# Antibody Fv variants against ribosomal protein bS20

The surface this antibody covers is mostly helical and rich in arginine and lysine, with small hydrophobic patches among the charges. It belongs to the small ribosomal subunit protein bS20 from Actinomycetes.

Target sequence: MANIKSQKKRVLTNEKRRQRNQAIRSAVRTEIRKFREAVASGDKAAAEAQLRVASRAMDKAVTKGVFHRNNGANKKSKMANAFNKMS

Starting Fv: VH: QVQLQESGAGLVKPSETLSLTCGVAGGSISGQWWSWIRQPPGKGLEWIGEILNPGVTNYNPSLKSRVTISVDTSKSQFSLKLSSVTAADTAVYYCARPGSGGGLSPSPYYWGQGTLVTVSS VL: DIQMTQSPSILSASVGDRVTITCRASQSIDGWLAWYQQKPGKAPTLVIYDADKLQSGVPSRFSGTESGTEFTLTISSLQPDDFATYYCQQSDIDTSTFGQGTKLEIK

In silico complex, binder last:
């Protein structure tokens, strides 16, 4: 049976994991927003570069278990489609 | 300071097309995501869609078959057309865009004051 | 299709209370979550963006959190100006969905 110290350590460890996962989600969302901004600017080279950055960030977050792999694949597909619509 | 103003007919007959324009002052229309959101009287907000200048659009799937959003950069305006309206389309219609430079979030920050459109015979 | 369910629909509270409003997504999402305040006859105003980031000019008594599919808006000490209707909004690259709203009213 866990004692009071073991239970307190487990609570603190879970809180640190939650904060780390939220920071990873926020970072991924930031890179995706930069991609939307690059598309909005009409700079196709910048949008292509940012597509790669945001896709890598999503892949890393999936590997760390922050996002489900299907969510990652869907998001990358939506970004690629938005990029391919650029004239 | 960016300012948005909705305009258009306040009364539309059933089966006809609702048409609104959002005038944009105090900022560039190009390089921004522009949104339409509506609110039936006494009810919640519903996202209609958005347009990127130069003309990439995303629409609410439930409205997609009836919605057209367009932009006119020469007039600093963007527009909403909603076809085949019924009484369920009676709402206050808002135009909106995200914060400066798109910000870190695509969430609407600048909103028009809203305009009521009533669908009635 | 993502559904956003807010609870409660109506919340009665007094000035000085700590209040929490919840928005739950129907499935796990990786999009953006925002909170809006709306007073009668007025357009909504942005309070929280990206789930937990305070919009510039919004009082620090407002905060947001995210855990799994559950998102919260907290007002740490309710002020008279805070009585309004609150909406969450989930946004993705190509779609967006509002919750149905929570009316925060004076007890």
């Amino acid at each position: 049976m866990a004692n009071i110290k073991s239970q307190k350590k487990r609570v603190l460890t879970n809180e640190k994991r939650r904060q780390r996962n939220q920071a990873i989600r926020s970072a991924v969302r930031t890179e995706i927003r930069k991609f939307r901004e690059a598309v909005a600017s009409g700079d196709k080279a910048a949008a292509e570069a940012q597509l790669r950055v945001a896709s890598r960030a999503m892949d890393k977050a999936v590997t760390k278990g922050v996002f489900h792999r299907n969510n990652g694949a869907n998001k990358k597909s939506k970004m690629a489609n938005a990029f391919n619509k650029m004239s | 300071q960016v300012q948005l103003q909705e305009s258009g007919a306040g009364l539309v007959k059933p089966s006809e097309t609702l048409s609104l324009t959002c005038g944009v002052a105090g900022g560039s229309i190009s390089g921004q995501w522009w949104s339409w959101i509506r609110q039936p009287p006494g009810k919640g907000l519903e996202w209609i869609g958005e347009i990127l200048n130069p003309g990439v659009t995303n629409y609410n799937p439930s409205l997609k078959s009836r919605v057209t959003i367009s932009v006119d950069t020469s007039k600093s305006q963007f527009s909403l057309k909603l076809s085949s309206v019924t009484a369920a389309d009676t709402a206050v219609y808002y135009c909106a865009r995200p914060g400066s430079g798109g910000g870190l979030s695509p969430s609407p920050y600048y909103w028009g004051q809203g305009t009521l459109v009533t669908v009635s015979s | 299709d993502i559904q956003m369910t807010q609870s409660p629909s109506i919340l009665s509270a007094s000035v000085g209370d700590r209040v929490t409003i919840t928005c739950r997504a129907s499935q796990s999402i990786d999009g953006w979550l925002a909170w809006y305040q709306q007073k009668p006859g007025k357009a909504p105003t942005l309070v929280i963006y990206d789930a937990d980031k305070l919009q510039s000019g919004v009082p620090s008594r407002f905060s947001g959190t995210e855990s799994g599919t559950e998102f919260t808006l907290t007002i740490s000490s309710l002020q008279p100006d805070d009585f309004a209707t609150y909406y969450c909004q989930q946004s993705d690259i190509d779609t967006s969905t509002f919750g149905q709203g929570t009316k925060l009213e004076i007890k």

All structures and binding effects described here come from computation, not experiment. Numbering is sequential along each chain rather than following an antibody scheme. Antibody residues are marked heavy or light, and unmarked residues belong to the target.

In the starting complex, light D30, light D92 and light D94 pair with the lysines K75 and K78, while light I93 rests against I32, K75, K78 and M79. Light D50 forms a salt bridge with R33. Heavy E50 and heavy W33 meet R36, and heavy L52 covers V39 and A40. Each design is built on and compared with the baseline, the best variant up to that point.

## Design 1: light D50Q

Light D50Q is predicted to leave binding about the same. The aspartate in CDR-L2 pairs with R33, whereas the neutral glutamine holds no lasting contact. The heavy L104 backbone hydrogen bond to R33 and the light D92 salt bridge with K78 also disappear. The contacts do not explain why these losses cost so little. The starting Fv remains the baseline.

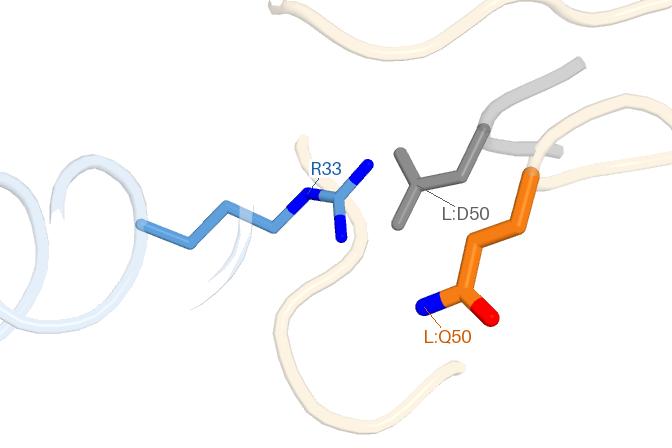
Light D50Q beside R33, with the old side chain in gray, the new one in orange and the target residue in blue. Throughout, dashed lines are the polar contacts of just the one model drawn; the text counts only contacts that most of the models share.

## Design 2: heavy P54T

Heavy P54T is predicted to boost binding. Neither proline nor threonine at this CDR-H2 position makes a stable contact with the target, so no direct interaction accounts for the gain. Removing proline frees the backbone and restores an amide hydrogen, which may help the loop settle. Heavy P54T is carried forward in the new baseline.

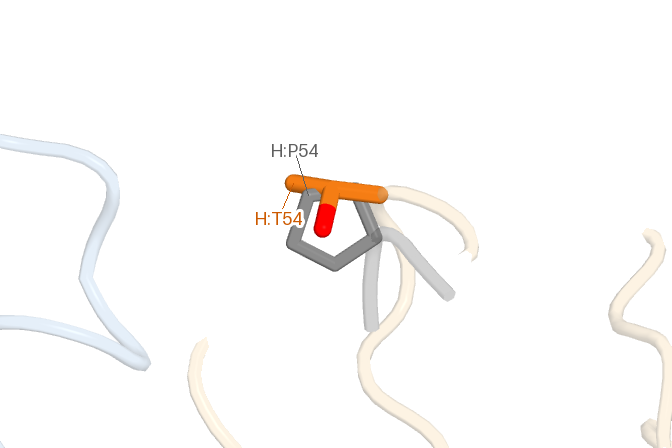
Heavy P54T, with no target residue near enough to be shown.

## Design 3: heavy W33F

With heavy W33F, predicted binding is essentially unchanged. The CDR-H1 tryptophan lies against R36, and phenylalanine keeps that contact while also meeting A40. Aromatic rings pack well against arginine, and the smaller ring appears sufficient in this setting. The baseline keeps tryptophan.

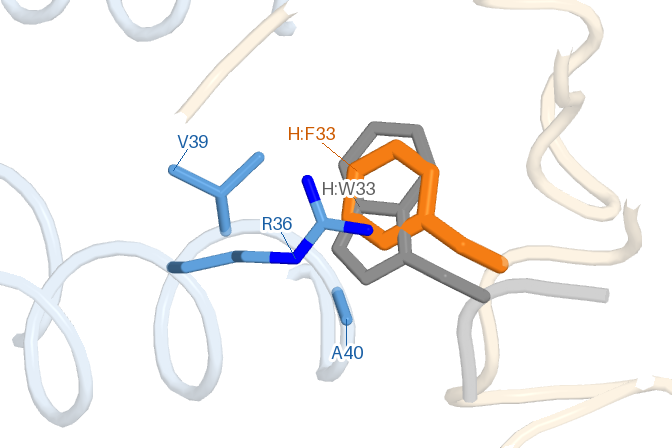
Heavy W33F with target residues R36, V39 and A40.

## Design 4: heavy G31A + light D94R

Heavy G31A + light D94R is predicted to diminish binding sharply. In CDR-H1, alanine turns a glancing contact with A40 into packing. In CDR-L3, arginine still lies against K78, but it loses the aspartate's salt bridge and brings a positive charge close to K85. Elsewhere, light E66 gains packing on R25 and loses a hydrogen bond to Q22.

Reversing a charge beside these lysines is the likelier cause, although neither replacement is tested alone. Both are dropped.

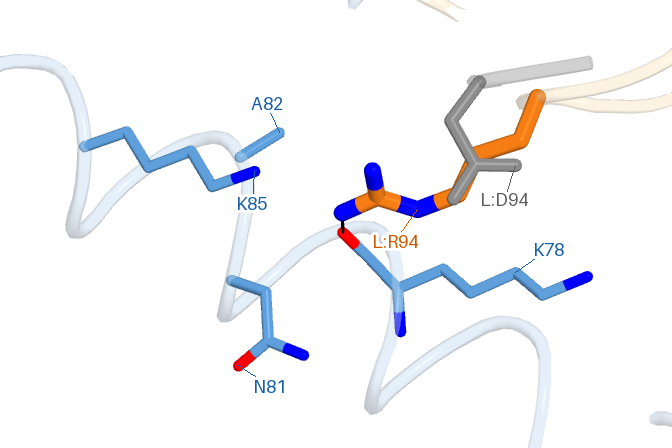
Light D94R with target residues K78, N81, A82 and K85.

## Design 5: heavy G31D + light S28R + light D30E

The combination heavy G31D + light S28R + light D30E is expected to diminish binding. Heavy D31 packs against S41, where glycine only grazes A40. In CDR-L1, light R28 gives up the serine's hydrogen bond to N71 and sits near the similarly charged R25. Light E30 stays against F67 and K75 and adds packing and a hydrogen bond with N71, but loses the salt bridge to K75.

A poorer charge match along CDR-L1 is a plausible reason, and the heavy-chain replacement may contribute too. The baseline stands.

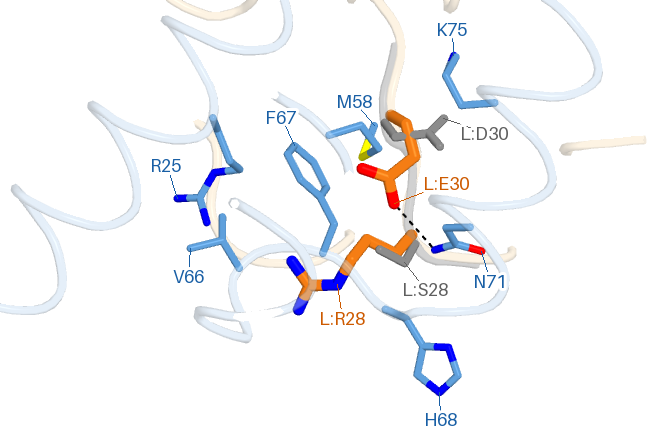
Light S28R + light D30E among target residues including R25, F67, N71 and K75.

## Design 6: heavy Q32I + heavy L104Y + light D30W

Heavy Q32I + heavy L104Y + light D30W makes no clear difference to predicted binding. Heavy I32 in CDR-H1, like the glutamine before it, only brushes A40. Heavy Y104 in CDR-H3 retains the backbone hydrogen bond to R33 and adds packing against R33 and E37. Light W30 loses the K75 salt bridge but spreads over M58, N71 and G72 as well as F67 and K75. The broader packing may offset the lost charge pair. None of these replacements is kept.

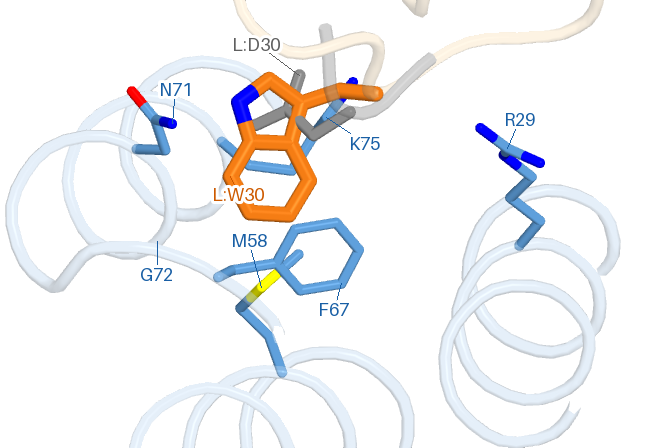
Light D30W with target residues R29, M58, F67, N71, G72 and K75.

## Design 7: heavy G31L

On its own, heavy G31L is predicted to diminish binding. Leucine makes no more than the glycine's marginal contact with A40, while light W32 gains packing against R36. These contacts do not explain the decline. The CDR-H1 loop may accommodate a branched side chain poorly here, and the baseline retains glycine.

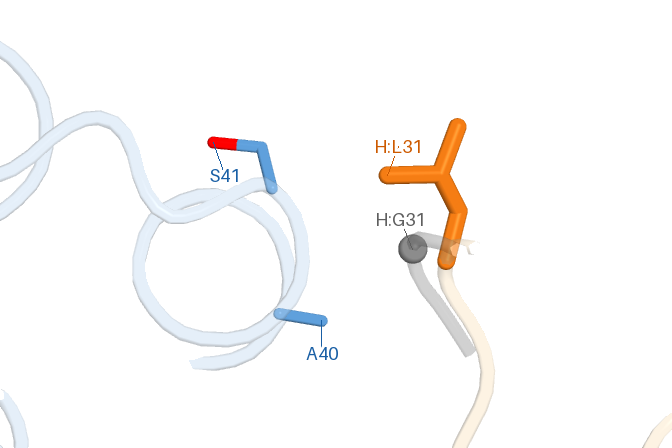
Heavy G31L near target residues A40 and S41.

## Design 8: heavy G103Y + light D52T

Computed binding holds about level with heavy G103Y + light D52T. The CDR-H3 glycine has no persistent contact, whereas heavy Y103 forms a backbone hydrogen bond to R33 and leans on E37. In CDR-L2, threonine loses the aspartate's faint contact with Q22. Added contact along CDR-H3 brings no net benefit in this pairing, and neither replacement is carried forward.

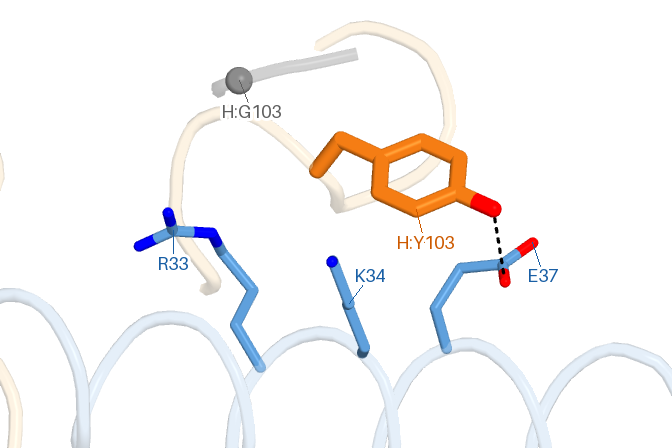
Heavy G103Y near R33, K34 and E37, with the old binder superimposed on the new pose.

## Design 9: heavy L104Y + light S28N + light G31W

Heavy L104Y + light S28N + light G31W is predicted neither to boost nor to diminish binding appreciably. Heavy Y104 keeps the backbone hydrogen bond to R33, adds one to E37 and packs against that glutamate. Light N28 loses the serine's bond to N71. Light W31 preserves the backbone bond to R29 and lays its ring among V28, R29, I32, M58 and K75, while light I29 gains contact with F67.

There is evidently room for a large ring in CDR-L1, but the contacts do not show why filling it yields no overall gain. The baseline is unchanged.

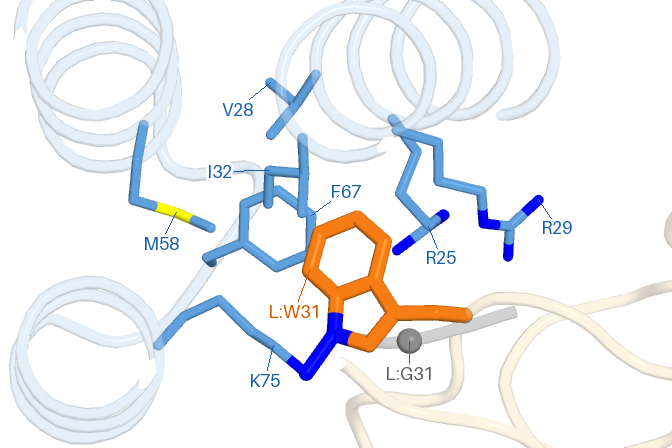
Light G31W among target residues including V28, R29, I32, M58 and K75.

## Design 10: heavy L52T + light W32D

Heavy L52T + light W32D is predicted to boost binding. Both positions actually lose contacts. In CDR-H2, threonine keeps the leucine's packing against A40 but not V39. In CDR-L1, the tryptophan lies against I32 and R33, and the aspartate finds no steady partner.

The gains appear at heavy W33, which now packs against V39 and A40 and hydrogen bonds to the R36 backbone. The smaller threonine may make room for that ring, and the aspartate may suit the positive surroundings, but the two effects cannot be separated. Both replacements enter the baseline.

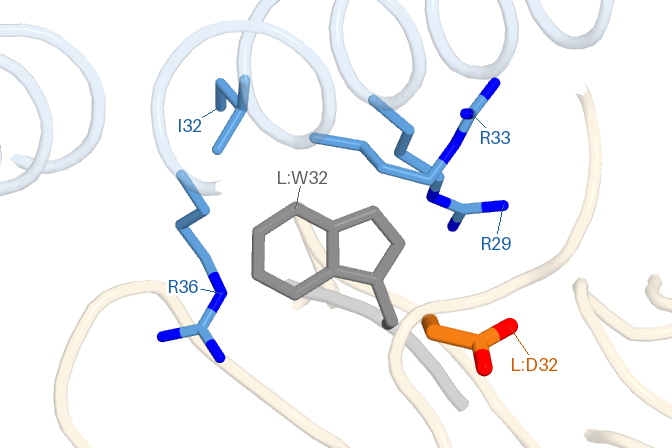
Light W32D with target residues R29, I32, R33 and R36.

## Design 11: heavy E50F + heavy T57I

Predicted binding diminishes with heavy E50F + heavy T57I, both in CDR-H2. Phenylalanine removes the salt bridge with R36 and makes no stable contact of its own. Heavy I57 keeps the backbone hydrogen bond to K85. The backbone bonds from light G31 to R29 and light I93 to R36 are lost, along with light D92 packing on K75.

New contacts form between heavy T54 and S87, heavy P106 and R36, and light D32 and R33, but they do not appear to compensate. The likeliest reading is that R36 needs its acidic partner. Neither replacement is kept.

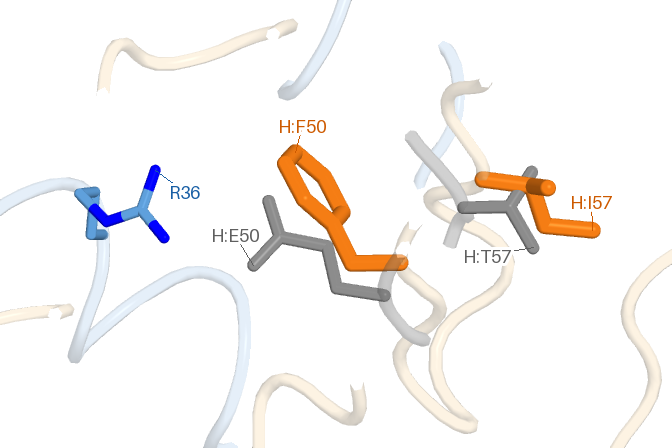
Heavy E50F + heavy T57I with target residue R36.

## Design 12: heavy G31M + light D30S + light G31Y

Heavy G31M + light D30S + light G31Y leaves modelled binding roughly where it is. Methionine packs against S41, which the glycine only skims. Light S30 still touches K75 but loses the salt bridge and the packing against M58 and F67. Light Y31 exchanges the backbone bond to R29 for packing on I32, R33 and R36 and a hydrogen bond to R36.

Gains and losses may cancel, and a larger residue at heavy position 31 is evidently tolerable in this combination. The baseline stays as it is.

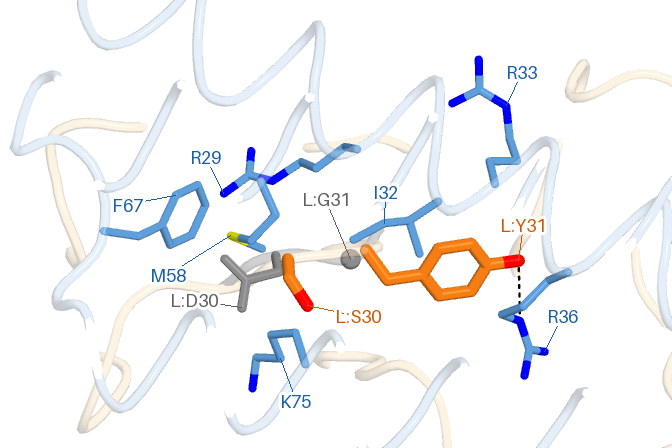
Light D30S + light G31Y with target residues including I32, R33, R36, F67 and K75.

## Design 13: heavy Q32Y + heavy E50D + heavy N53H

Together, heavy Q32Y + heavy E50D + heavy N53H are predicted to boost binding. Heavy Y32 remains at the fringe of A40, and heavy D50 maintains the R36 salt bridge with a shorter side chain. In CDR-H2, heavy H53 hydrogen bonds to the A40 backbone and packs against S41, where asparagine scarcely reaches A40.

The light chain adjusts as well. Light D32 now packs against R29 and forms a salt bridge with R33, and a backbone bond to R29 passes from light I29 to light D30. Packing is lost between heavy P106 and R33 and between light D30 and K75. Histidine makes the clearest local gain, but the shorter acid or the tyrosine could also help seat the Fv. All three replacements join the baseline.

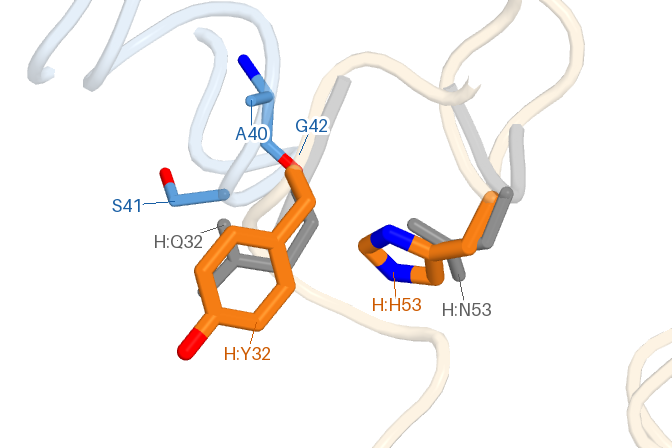
Heavy Q32Y + heavy N53H with target residues A40, S41 and G42.

## Design 14: heavy W33M + heavy V56D

Heavy W33M + heavy V56D is expected to diminish binding greatly. Methionine retains only the A40 contact, losing the tryptophan's packing on R36 and V39 and its bond to the R36 backbone. In CDR-H2, aspartate trades the valine's packing against V39, K85 and M86 for a hydrogen bond to S87. The Fv shifts on the target, and the heavy D50 salt bridge to R36 breaks, as do the backbone bonds from heavy G31 to A40 and light D30 to R29.

Both replacements remove nonpolar contact around V39, which probably holds the heavy chain in place, though neither can be blamed alone. Both are discarded.

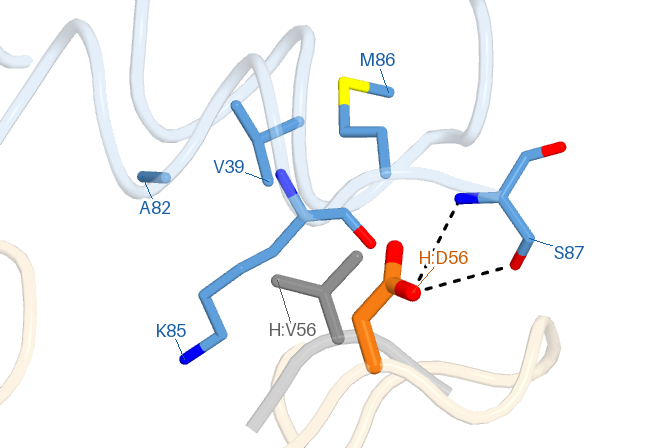
Heavy V56D with target residues V39, A82, K85, M86 and S87.

## Design 15: heavy L104I + light G31S

Little change in binding is predicted for heavy L104I + light G31S. Isoleucine only grazes R33 and E37, where leucine packs against R33 and K34, but neighbouring heavy G103 gains a backbone hydrogen bond to E37. Light S31 is about as peripheral as the glycine, brushing K75 as well as R29. Both positions seem to tolerate modest changes, and the baseline is retained.

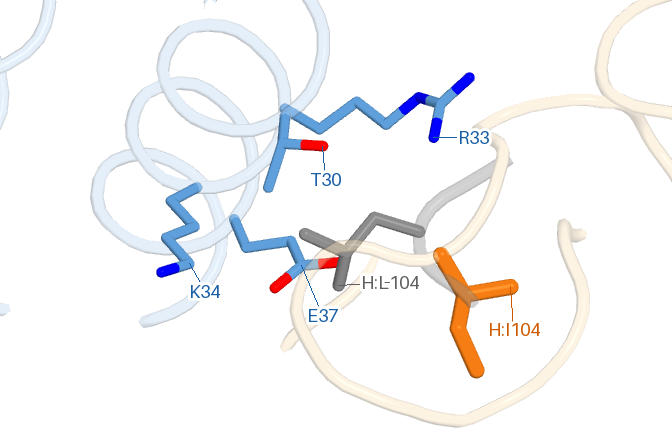
Heavy L104I with target residues T30, R33, K34 and E37.

## What bS20 wants from a binder

The best variant overall is design 13, which carries heavy Q32Y + heavy E50D + heavy L52T + heavy N53H + heavy P54T + light W32D. It is predicted to bind far better than the starting Fv, and its interface is modelled with confidence.

Final Fv: VH: QVQLQESGAGLVKPSETLSLTCGVAGGSISGYWWSWIRQPPGKGLEWIGDITHTGVTNYNPSLKSRVTISVDTSKSQFSLKLSSVTAADTAVYYCARPGSGGGLSPSPYYWGQGTLVTVSS VL: DIQMTQSPSILSASVGDRVTITCRASQSIDGDLAWYQQKPGKAPTLVIYDADKLQSGVPSRFSGTESGTEFTLTISSLQPDDFATYYCQQSDIDTSTFGQGTKLEIK

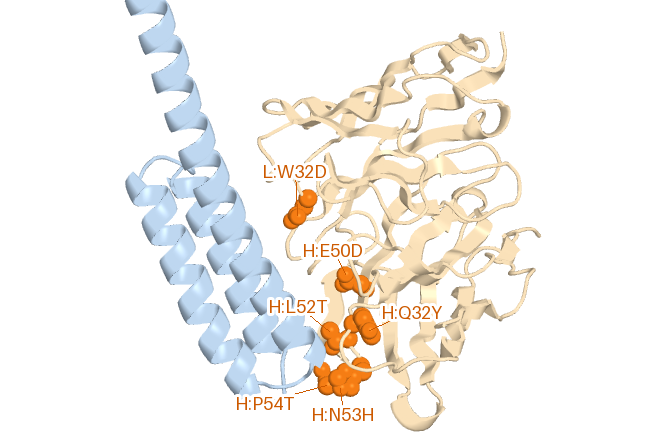
The whole final complex, with the target in pale blue, the binder in pale orange and side chains that differ from the start as orange spheres.

The predictions favor acidic side chains facing the target's basic helices. Heavy D50 pairs with R36, light D32 and light D50 with R33, light D92 with K75 and K78, and light D94 with K78. These pairs are not all essential, since glutamine can replace light D50 in the starting Fv at no clear predicted cost.

They also favor close packing around R36, V39 and A40, with an aromatic ring at heavy position 33 and a nonpolar valine at heavy position 56. Around these sit the compact heavy T52 and the hydrogen-bonding heavy H53, while threonine is preferred to proline at heavy position 54. Heavy G31 and heavy T57 bond through their backbones to A40 and K85. Light I93 covers I32 and M79 in both the starting and final complexes, although no replacement tests it.

The predictions argue against leucine at heavy position 31. On the evidence of combined replacements, they also argue against arginine at light positions 28 and 94, removing the acid at heavy position 50, and stripping away the packing around V39. Designs that add large rings to CDR-H3 or CDR-L1 gain contacts without a predicted boost in binding, so matching charge and preserving the heavy-chain fit appear to matter more than covering extra surface.